# Design review: an antibody Fv against a DUF7698 domain-containing protein

One aspartate stood out on the helical face of this DUF7698 domain-containing protein: a tyrosine, an asparagine and an arginine of the starting antibody all converged on it. Every structure here was modeled, and every binding outcome was predicted from those models rather than measured.

Target: MKNHFEALYQRHTELKARFQTAKAANDTEAMEQVRAERKALDESIEAEGSAFARIYDLYESAKDRGNEHIDICECYDYRDEGSLITCLRELGIEAFTFSSRWSSAVESAWTFTKLGCTLMGMVEINSQTTNWDGDGYEKCHAYLFKIQ

Starting design: VH: EVKLHQSGAELVNPGASVKISCKAPGYLFNNRAMEWVKQRPGHGLEWIGEIYKMDGEPNYNEKFKDKATFTADTSSNTAYMQLSSLTSDDSAVYYCAKRGLLYWGQGTTVTVSS VL: DIELTQSPSSMYASLGERVTITCKASQDDSRVRNWFQQKPGKSPKTLIYHLSKLADGVPSRFSGSGSGQDYSLIISSLEFEDMGIYYCLQGGVYLATFGGGTKLELK

The predicted pose of the binder on its target:
Amino acid sequence: MKNHFEALYQRHTELKARFQTAKAANDTEAMEQVRAERKALDESIEAEGSAFARIYDLYESAKDRGNEHIDICECYDYRDEGSLITCLRELGIEAFTFSSRWSSAVESAWTFTKLGCTLMGMVEINSQTTNWDGDGYEKCHAYLFKIQ
Amino acid sequence: EVKLHQSGAELVNPGASVKISCKAPGYLFNNRAMEWVKQRPGHGLEWIGEIYKMDGEPNYNEKFKDKATFTADTSSNTAYMQLSSLTSDDSAVYYCAKRGLLYWGQGTTVTVSS
Amino acid sequence: DIELTQSPSSMYASLGERVTITCKASQDDSRVRNWFQQKPGKSPKTLIYHLSKLADGVPSRFSGSGSGQDYSLIISSLEFEDMGIYYCLQGGVYLATFGGGTKLELK
């Protein structure tokens, strides 16, 4: 499963690079071809299933920011905690970070332990916010969990 | 469940412009196109277009290319749709959506007064 | 342009009845095909994506099927909460098109 995500990520990275090249050359035909290929790739990801596509989006985000682990942030749905952990197990994902800034973060962390995850401690990860120079990301803190 | 949050209802004069916002979770915002849909009472649903995640490039339904303008602010995970030169035909509920219309915003009602 | 003809435009059905709503596209079926439910005053809710995939939280009595230019939404045993308006969609690279809608009412 990790190799499948990595292959998808490399394909997305290639398409992004091709798009930027086409845009810089003002080559509208090439831009349209890349858009069509990206849309077809996204459709194939959705066809794997909703849970697969959601976890891949988190994987792509983590890879883009140079994080070691998928991060579950304030955008995750509390009502799906059990289904999320089940999906991570089925995909062979062994660890994740949780970077919530919401007041309910402690309750979510407790719920993850009830679902069989082990809290390993606090770590620093790259956030979605670019730093002032635009060449990296602002750091944030997250819980690190391992999944049995 | 994934939540998309749109700006509030607008009452505007004919000929004016309006800008609707839609905020999504960052991982979803950055990786997937934001799509926009129009619903007039009695006219069903119409796809307006999408703004692609690759570099914020818009793709408009030809019917709306002179009406709608999409922009995106990746630092705030917010997409915008501006509607220009408003007429009574533009009075509608406007939705944003993600992941091929799997996740929908709550809708923004635009009312163009006479 | 893709034309998407949705049938019927409205219908009455009884609780427990099997309901079928159909869409016919004017062009070939290599495209994304979705089904949505909308209740008064609410956003559309996605039921089926990619022709037959059930969206998260949608009851298993809903299913999608079809091939080519024809595809259908099926409710195997109608329940009271299933009343509303149903829309199909066909999406392509440059355009997505909705069907005209089907109003489903309890008889």
């Amino acid at each position: 499963m990790k190799n499948h995500f990595e292959a998808l990520y490399q394909r997305h990275t290639e398409l992004k690079a091709r798009f930027q090249t086409a845009k810089a050359a003002n080559d509208t035909e090439a831009m349209e071809q890349v858009r069509a290929e990206r849309k077809a790739l996204d459709e194939s990801i959705e066809a794997e299933g909703s849970a697969f596509a959601r976890i891949y989006d988190l994987y792509e985000s983590a890879k883009d920011r140079g994080n070691e682990h998928i991060d579950i942030c304030e955008c995750y749905d509390y009502r799906d905690e059990g289904s999320l952990i089940t999906c991570l197990r089925e995909l062979g994902i062994e660890a994740f970070t949780f970077s919530s800034r919401w007041s309910s973060a402690v309750e979510s962390a407790w719920t993850f332990t009830k679902l069989g995850c082990t809290l390993m401690g606090m770590v620093e990860i790259n956030s979605q916010t670019t730093n002032w120079d635009g060449d990296g990301y602002e750091k944030c803190h997250a819980y690190l969990f391992k999944i049995q | 469940e994934v939540k998309l949050h749109q700006s509030g209802a607008e009452l505007v004069n004919p000929g004016a412009s309006v800008k609707i916002s839609c905020k999504a979770p960052g991982y979803l915002f950055n990786n997937r196109a934001m799509e926009w849909v129009k619903q007039r009472p009695g006219h069903g649903l119409e796809w307006i277009g999408e703004i692609y995640k690759m570099d914020g490039e818009p793709n408009y339904n030809e019917k709306f290319k002179d009406k709608a303008t999409f922009t995106a602010d990746t630092s705030s995970n917010t997409a915008y749709m501006q509607l220009s030169s408003l007429t009574s035909d533009d009075s509608a509920v406007y939705y944003c959506a993600k992941r091929g219309l799997l996740y929908w915003g709550q809708g923004t009602t635009v009312t163009v007064s006479s | 342009d893709i034309e998407l003809t949705q049938s019927p435009s409205s219908m009455y059905a009884s609780l427990g009845e099997r309901v079928t709503i159909t869409c016919k596209a004017s062009q070939d079926d290599s495209r994304v095909r979705n089904w949505f439910q909308q209740k008064p005053g609410k956003s559309p809710k996605t039921l089926i994506y990619h022709l037959s995939k059930l969206a998260d939280g949608v009851p298993s009595r809903f299913s999608g099927s079809g091939s080519g230019q024809d595809y259908s939404l099926i409710i195997s045993s109608l329940e009271f909460e299933d009343m509303g308006i149903y829309y199909c969609l066909q999406g392509g690279v440059y355009l997505a098109t909705f069907g005209g809608g089907t109003k489903l009412e309890l008889k």

HC and LC mark the binder's heavy and light chains, numbered sequentially rather than by an antibody scheme. Each trial was compared with its parent, the best design up to that point.

## The heavy-chain loops and light-chain flank

Trial 1 changed HC Asn31 to Arg and HC Glu57 to Asp. The asparagine had hydrogen-bonded with target Arg38 and Asp57 and touched Glu60; the glutamate had met target Phe19, Met31 and Lys23. The pair was predicted to weaken binding. No reliable pose emerged, so neither mutation could be singled out.

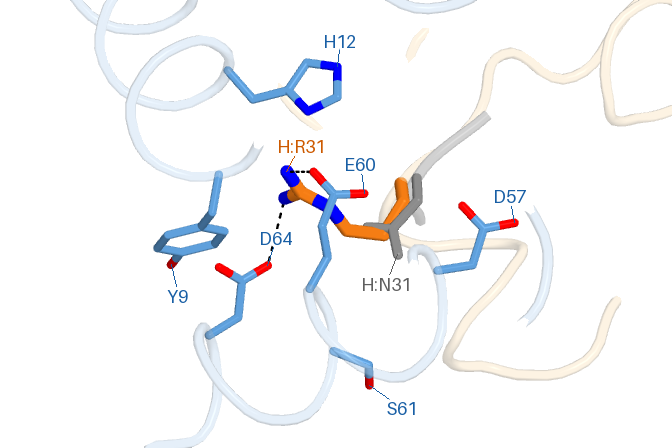
HC Asn31 (gray) to Arg (orange), with target residues in blue, including Asp57, Glu60 and Asp64. The close-ups each come from a single predicted structure, whose polar contacts are dashed; some don't hold up in repeat predictions, and the text doesn't count them.

Trial 2 changed HC Lys53 to Pro and HC Arg99 to Gly. The lysine had no stable contact, while the arginine had paired with target Glu46 and rested on Ala53. Predicted binding was essentially unchanged, and the parent stayed. Glycine only grazed Glu46, but HC Asn31 gained a hydrogen bond to target Lys16, possibly offsetting the loss.

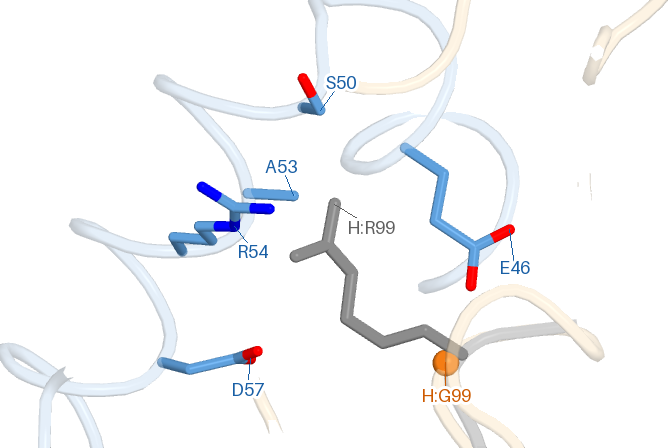
HC Arg99 to Gly, near target Glu46, Ser50 and Ala53.

Trial 3 combined HC Glu57 to Asp, LC Lys53 to Leu and LC Tyr94 to Asn. The glutamate had salt-bridged target Lys23, the lysine had hydrogen-bonded to the backbone of target Ala47, and the tyrosine had brushed target Glu32. The set was predicted to strengthen binding and became the parent. The shorter aspartate kept target Phe19 but paired with Arg35, leucine lay against Ala47, and asparagine skimmed Glu32 and Arg35. The new salt bridge may have helped, though no mutation was isolated.

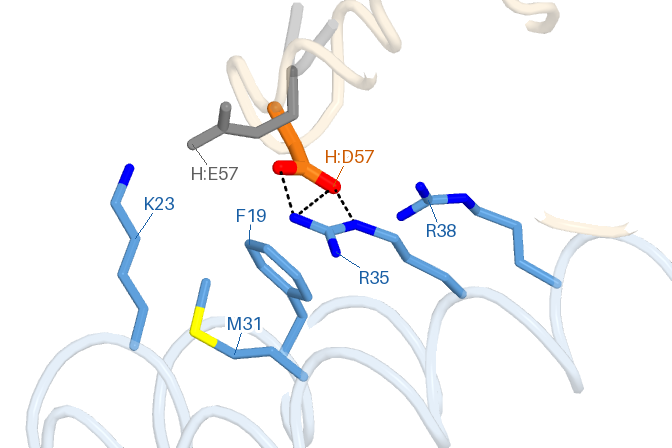
HC Glu57 to Asp, among target Phe19, Lys23, Arg35 and Arg38.

## CDR-H1 and the acidic patch

Trial 4 changed HC Asn31 to Tyr and LC Arg31 to Val. The asparagine had bonded to the backbone of target Asp57 and touched Glu60; the arginine had paired with target Glu43. Binding was predicted to weaken sharply. Tyrosine reached target Glu60, Ser61 and Asp64, but valine made no lasting contact and LC Val32 also left Glu43. Losing the earlier polar contacts probably outweighed the new packing.

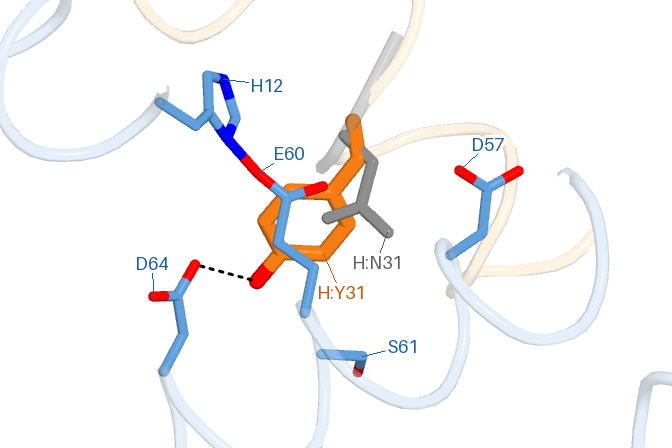
HC Asn31 to Tyr, near target His12, Asp57, Glu60 and Asp64.

Trial 5 paired HC Asn31 to Tyr, beside target Asp57 and Glu60, with HC Leu102 to Asn, where leucine had grazed target Glu46. The prediction was weaker binding. Tyrosine again hydrogen-bonded to target Asp64, HC Asn102 found no partner, and HC Gly26 and Tyr27 lost contacts with target Gln128 and Asp57, respectively. The bulky ring may have displaced the loop, although it was never tested alone.

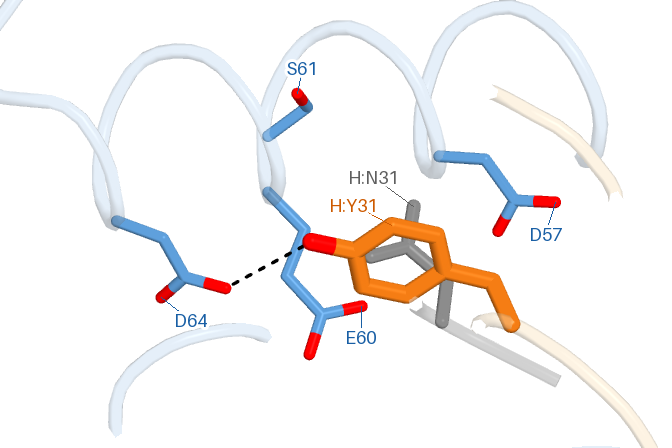
HC Asn31 to Tyr, beside target Asp57, Glu60, Ser61 and Asp64.

Trial 6 changed HC Tyr27 to His and HC Arg32 to Ile. The tyrosine had lain against target Asp57 and Leu58, and the arginine had bridged target Glu46 and Asp57. Together they were predicted to weaken binding greatly. The binder could not be placed with confidence, plausibly because isoleucine offered those acids no countercharge.

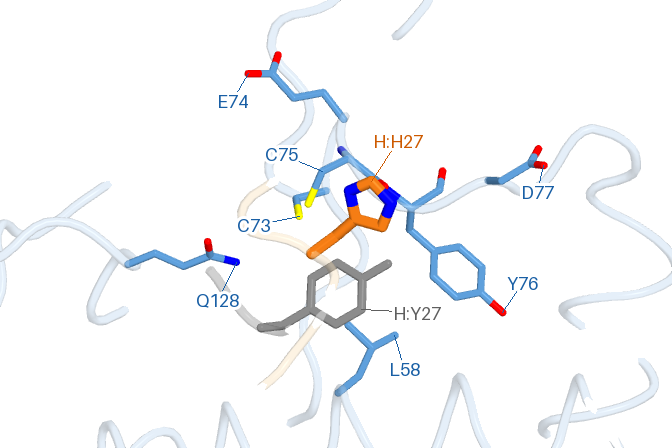
HC Tyr27 to His, overlaid on the parent's pose near target Leu58, Cys75 and Tyr76.

## CDR-H2, CDR-H1 and their charged partners

Trial 7 combined HC Met54 to Leu, HC Gly56 to Thr and LC Tyr49 to Gln. Methionine had touched target Lys16, glycine had brushed Lys23, and tyrosine had contacted Glu46 and the Ser50 backbone. Predicted binding weakened. Leucine and threonine kept similar contacts, whereas glutamine scarcely reached Glu46, and HC Asp55 lost its salt bridge to target Arg38. These losses may have outweighed new backbone hydrogen bonds elsewhere.

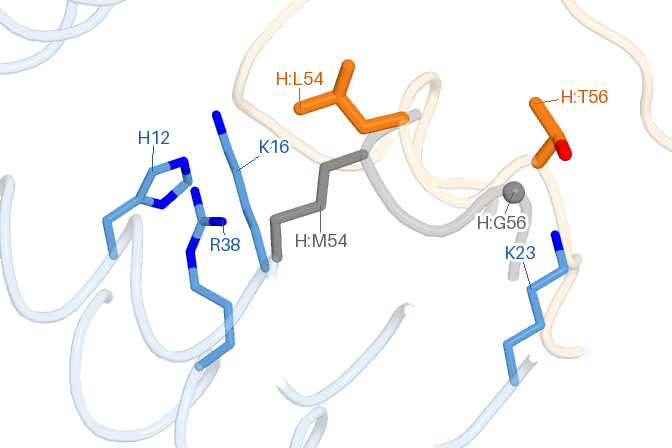
HC Met54 to Leu and HC Gly56 to Thr, with target Lys16, Lys23 and Arg38.

Trial 8 changed only HC Arg32 to Ser, at the position bridging target Glu46 and Asp57. This was predicted to weaken binding severely, and no dependable pose remained. Serine is short and neutral, which suggested that the site needed arginine's reach, its charge or both.

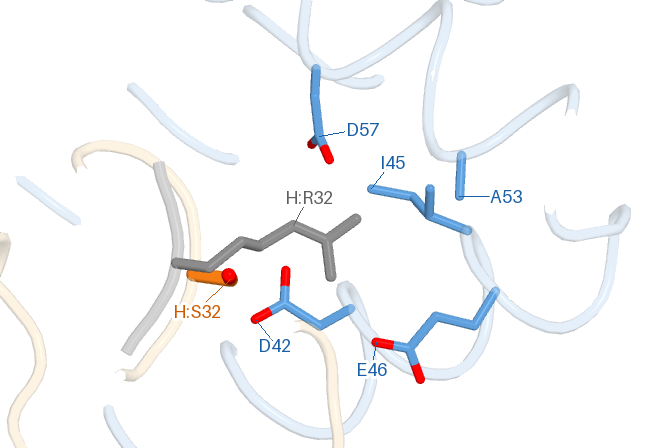
HC Arg32 to Ser, near target Asp42, Glu46 and Asp57.

Trial 9 changed HC Gly56 to Asp, where glycine had only skimmed target Lys23. The mutation was predicted to strengthen binding and was carried forward. Aspartate engaged Lys23 through a salt bridge and a backbone hydrogen bond, and HC Asn59 bonded to target Arg35. The new charge pair likely drove the gain, even though LC Arg31 lost its bridge to target Glu43.

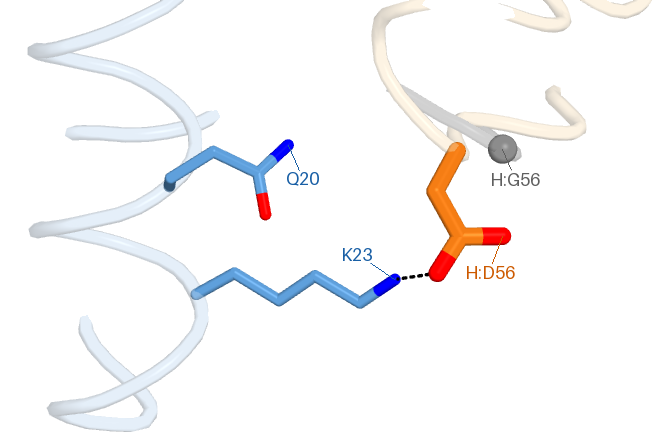
HC Gly56 to Asp, beside target Gln20 and Lys23.

Trial 10 changed HC Asn31 to Arg and HC Ala33 to Pro. In this parent, asparagine had touched only target Glu60, and alanine had no stable contact. Binding was predicted to strengthen, and both mutations were kept. Arginine formed salt bridges with target Asp42, Asp57 and Glu60 and lay against Tyr56, a plausible match for this acidic patch. Proline made no lasting contact. Since the same arginine had featured in the trial 1 setback, it may have needed proline to shape the loop, or the other intervening mutations.

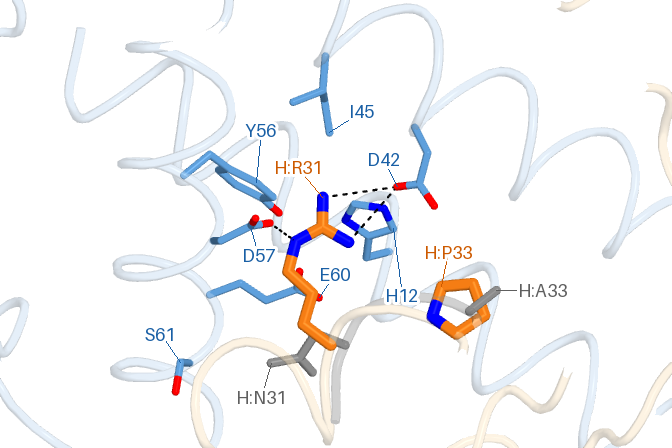
HC Asn31 to Arg and HC Ala33 to Pro, with target Asp42, Tyr56, Asp57 and Glu60.

## The CDR3 loops and interface rim

Trial 11 changed HC Gly100 to Ser, at a position without steady target contact. Weaker binding was predicted. Serine found no partner either, but neighboring HC Arg99 lost its hydrogen bond to target Ser50. Glycine may have allowed a backbone shape that positioned the arginine.

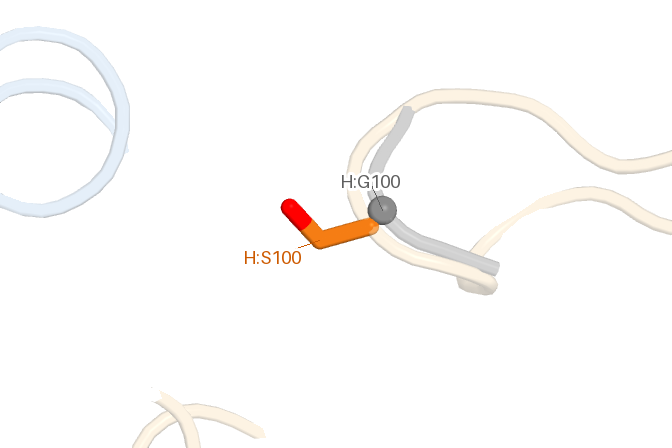
HC Gly100 to Ser, with no target residue close enough to show.

Trial 12 changed HC Tyr27 to Leu. The tyrosine had packed against target Asp57, Leu58 and Tyr76, its backbone bonding to Gln128. The mutation was predicted to weaken binding. Leucine merely brushed Tyr76, and HC Arg31 traded its bridge to target Asp42 for contact with Tyr9 and His12. The aromatic ring probably helped seat the whole loop.

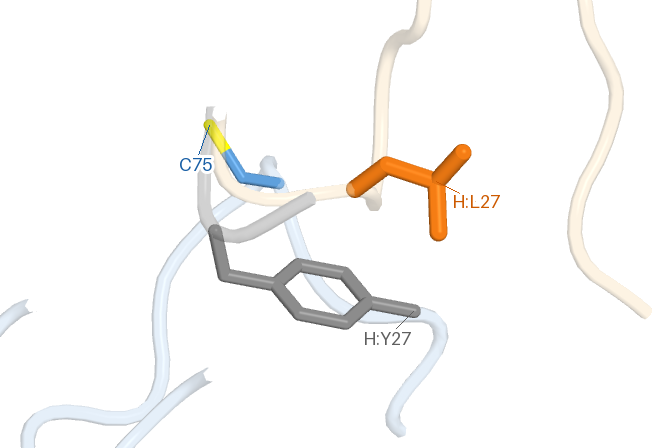
HC Tyr27 to Leu near target Cys75, with the parent overlaid on the new pose.

Trial 13 combined HC Gly100 to Ser with LC Gly91 to Ser; neither glycine had consistently touched the target. Predicted binding fell. Neither serine engaged, and the bond from HC Arg99 to target Ser50 again disappeared, consistent with an indirect effect on loop shape. The LC mutation's share was unclear.

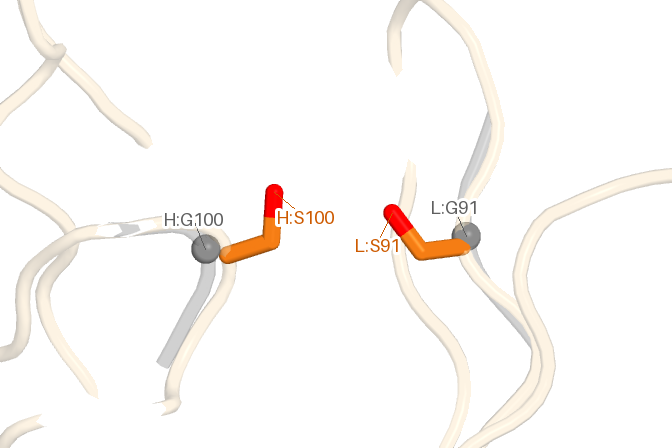
LC Gly91 to Ser and HC Gly100 to Ser, with no target residue near enough to draw.

Trial 14 changed HC Asp56 to Ser and LC Val32 to Ile. Aspartate had paired with target Lys23, and valine had rested on target Glu43. The pair was predicted to weaken binding substantially. Isoleucine kept the Glu43 contact while serine hardly reached Lys23, making the lost charge pair the likelier cause, in line with trial 9.

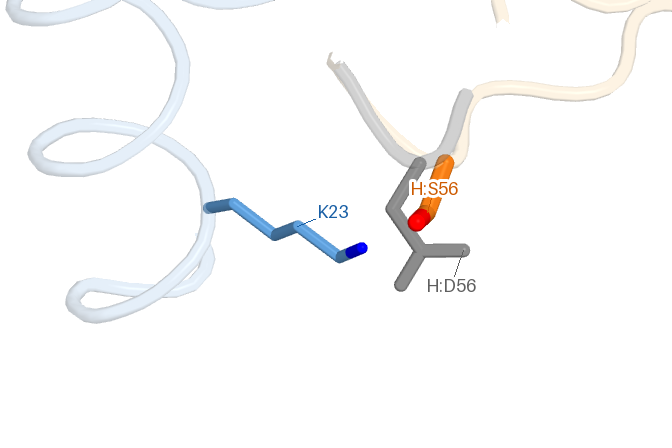
HC Asp56 to Ser, beside target Lys23.

## Across the heavy-chain face

Trial 15 changed HC Arg99 to Ile. Arginine had salt-bridged target Glu46 and hydrogen-bonded to Ser50, while lying against the like-charged Arg54. Much weaker binding was predicted. Isoleucine only packed against Glu46, and HC Arg31 lost packing with target Tyr56 and Asp57. Lost charge alone was an incomplete explanation, given glycine's tolerance in trial 2; the branched side chain, the different parent or that trial's accompanying proline may have mattered.

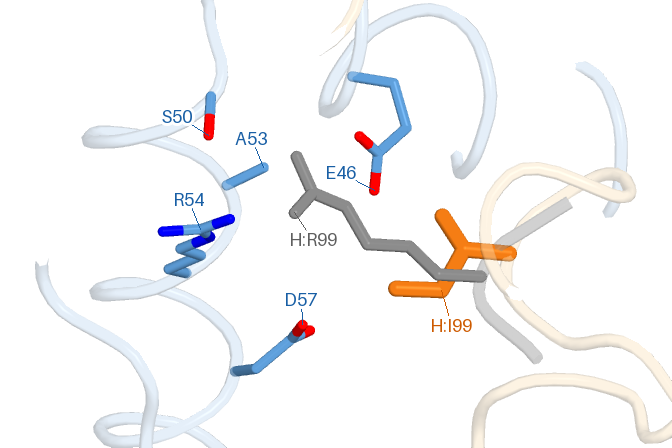
HC Arg99 to Ile, near target Glu46, Ser50 and Arg54.

Trial 16 combined HC Arg32 to Asn, HC Met54 to Trp and HC Arg99 to Asp. Both arginines had paired with target Glu46, the first also with Asp57, and methionine had grazed target Lys16. Binding was predicted to weaken greatly, with no trustworthy pose. Removing positive charges and adding an acid opposite an acidic surface was the probable cause; tryptophan's role was unresolved.

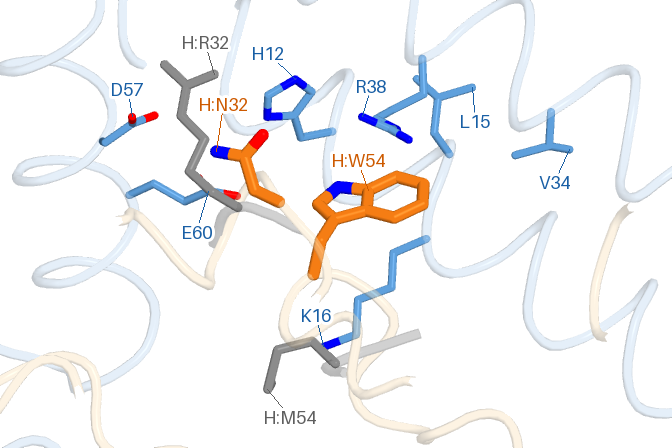
HC Met54 to Trp and HC Arg32 to Asn, with target Lys16, Arg38 and Asp57.

Trial 17 combined HC Tyr27 to Thr, HC Asp57 to Ser and HC Asn59 to Leu. Tyrosine had packed against target Asp57, Leu58 and Tyr76, aspartate had bridged target Arg35 and Arg38, and asparagine had touched Arg35. The set was predicted to weaken binding sharply. Threonine made only glancing contacts, serine hydrogen-bonded to Arg35 in place of the salt bridges, and leucine stayed on Arg35. Lost aromatic packing and lost charge could both have contributed.

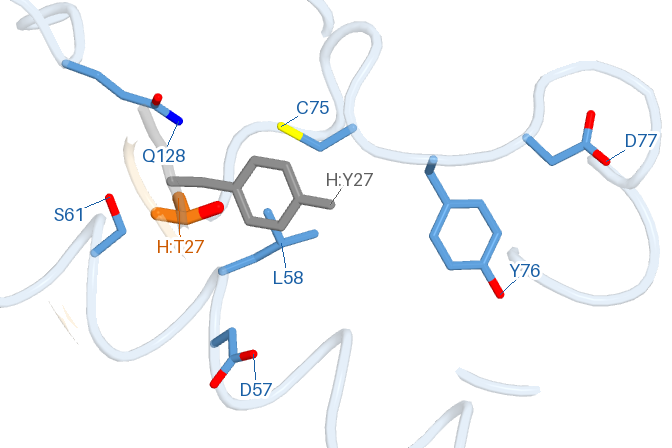
HC Tyr27 to Thr, among target Asp57, Leu58, Tyr76 and Gln128.

## The whole interface

The best design came from trial 10 and was predicted to bind far more strongly than the start. It carried HC Asn31 to Arg, Ala33 to Pro, Gly56 to Asp and Glu57 to Asp, plus LC Lys53 to Leu and Tyr94 to Asn.

Final design: VH: EVKLHQSGAELVNPGASVKISCKAPGYLFNRRPMEWVKQRPGHGLEWIGEIYKMDDDPNYNEKFKDKATFTADTSSNTAYMQLSSLTSDDSAVYYCAKRGLLYWGQGTTVTVSS VL: DIELTQSPSSMYASLGERVTITCKASQDDSRVRNWFQQKPGKSPKTLIYHLSLLADGVPSRFSGSGSGQDYSLIISSLEFEDMGIYYCLQGGVNLATFGGGTKLELK

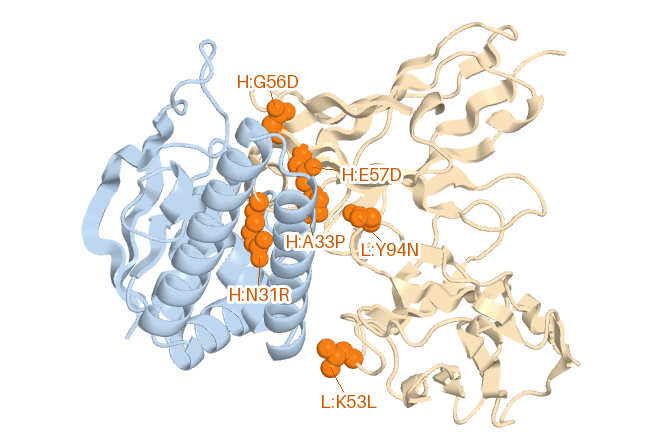
The final complex, with the target pale blue, the binder pale orange and side chains that differ from the start as orange spheres.

The predictions favored a binder that matched two oppositely charged patches. The acidic patch of target Asp42, Glu46, Asp57 and Glu60 called for long, positive side chains. The clearest case was HC Arg32, while support for HC Arg31, alongside Pro33, and for HC Arg99 depended on context. The basic patch of target Lys23, Arg35 and Arg38 suited short acids at HC positions 56 and 57, with the firmer evidence at 56.

Around those charges, the models preferred aromatic HC Tyr27 against target Leu58 and Tyr76, and glycine at HC position 100. LC Arg31 and Tyr49 seemed worth retaining, though both were changed only in combination. The predictions argued against neutralizing HC Arg32 or Asp56, shrinking HC Tyr27, placing isoleucine at HC position 99 and, less certainly, putting tyrosine at HC position 31.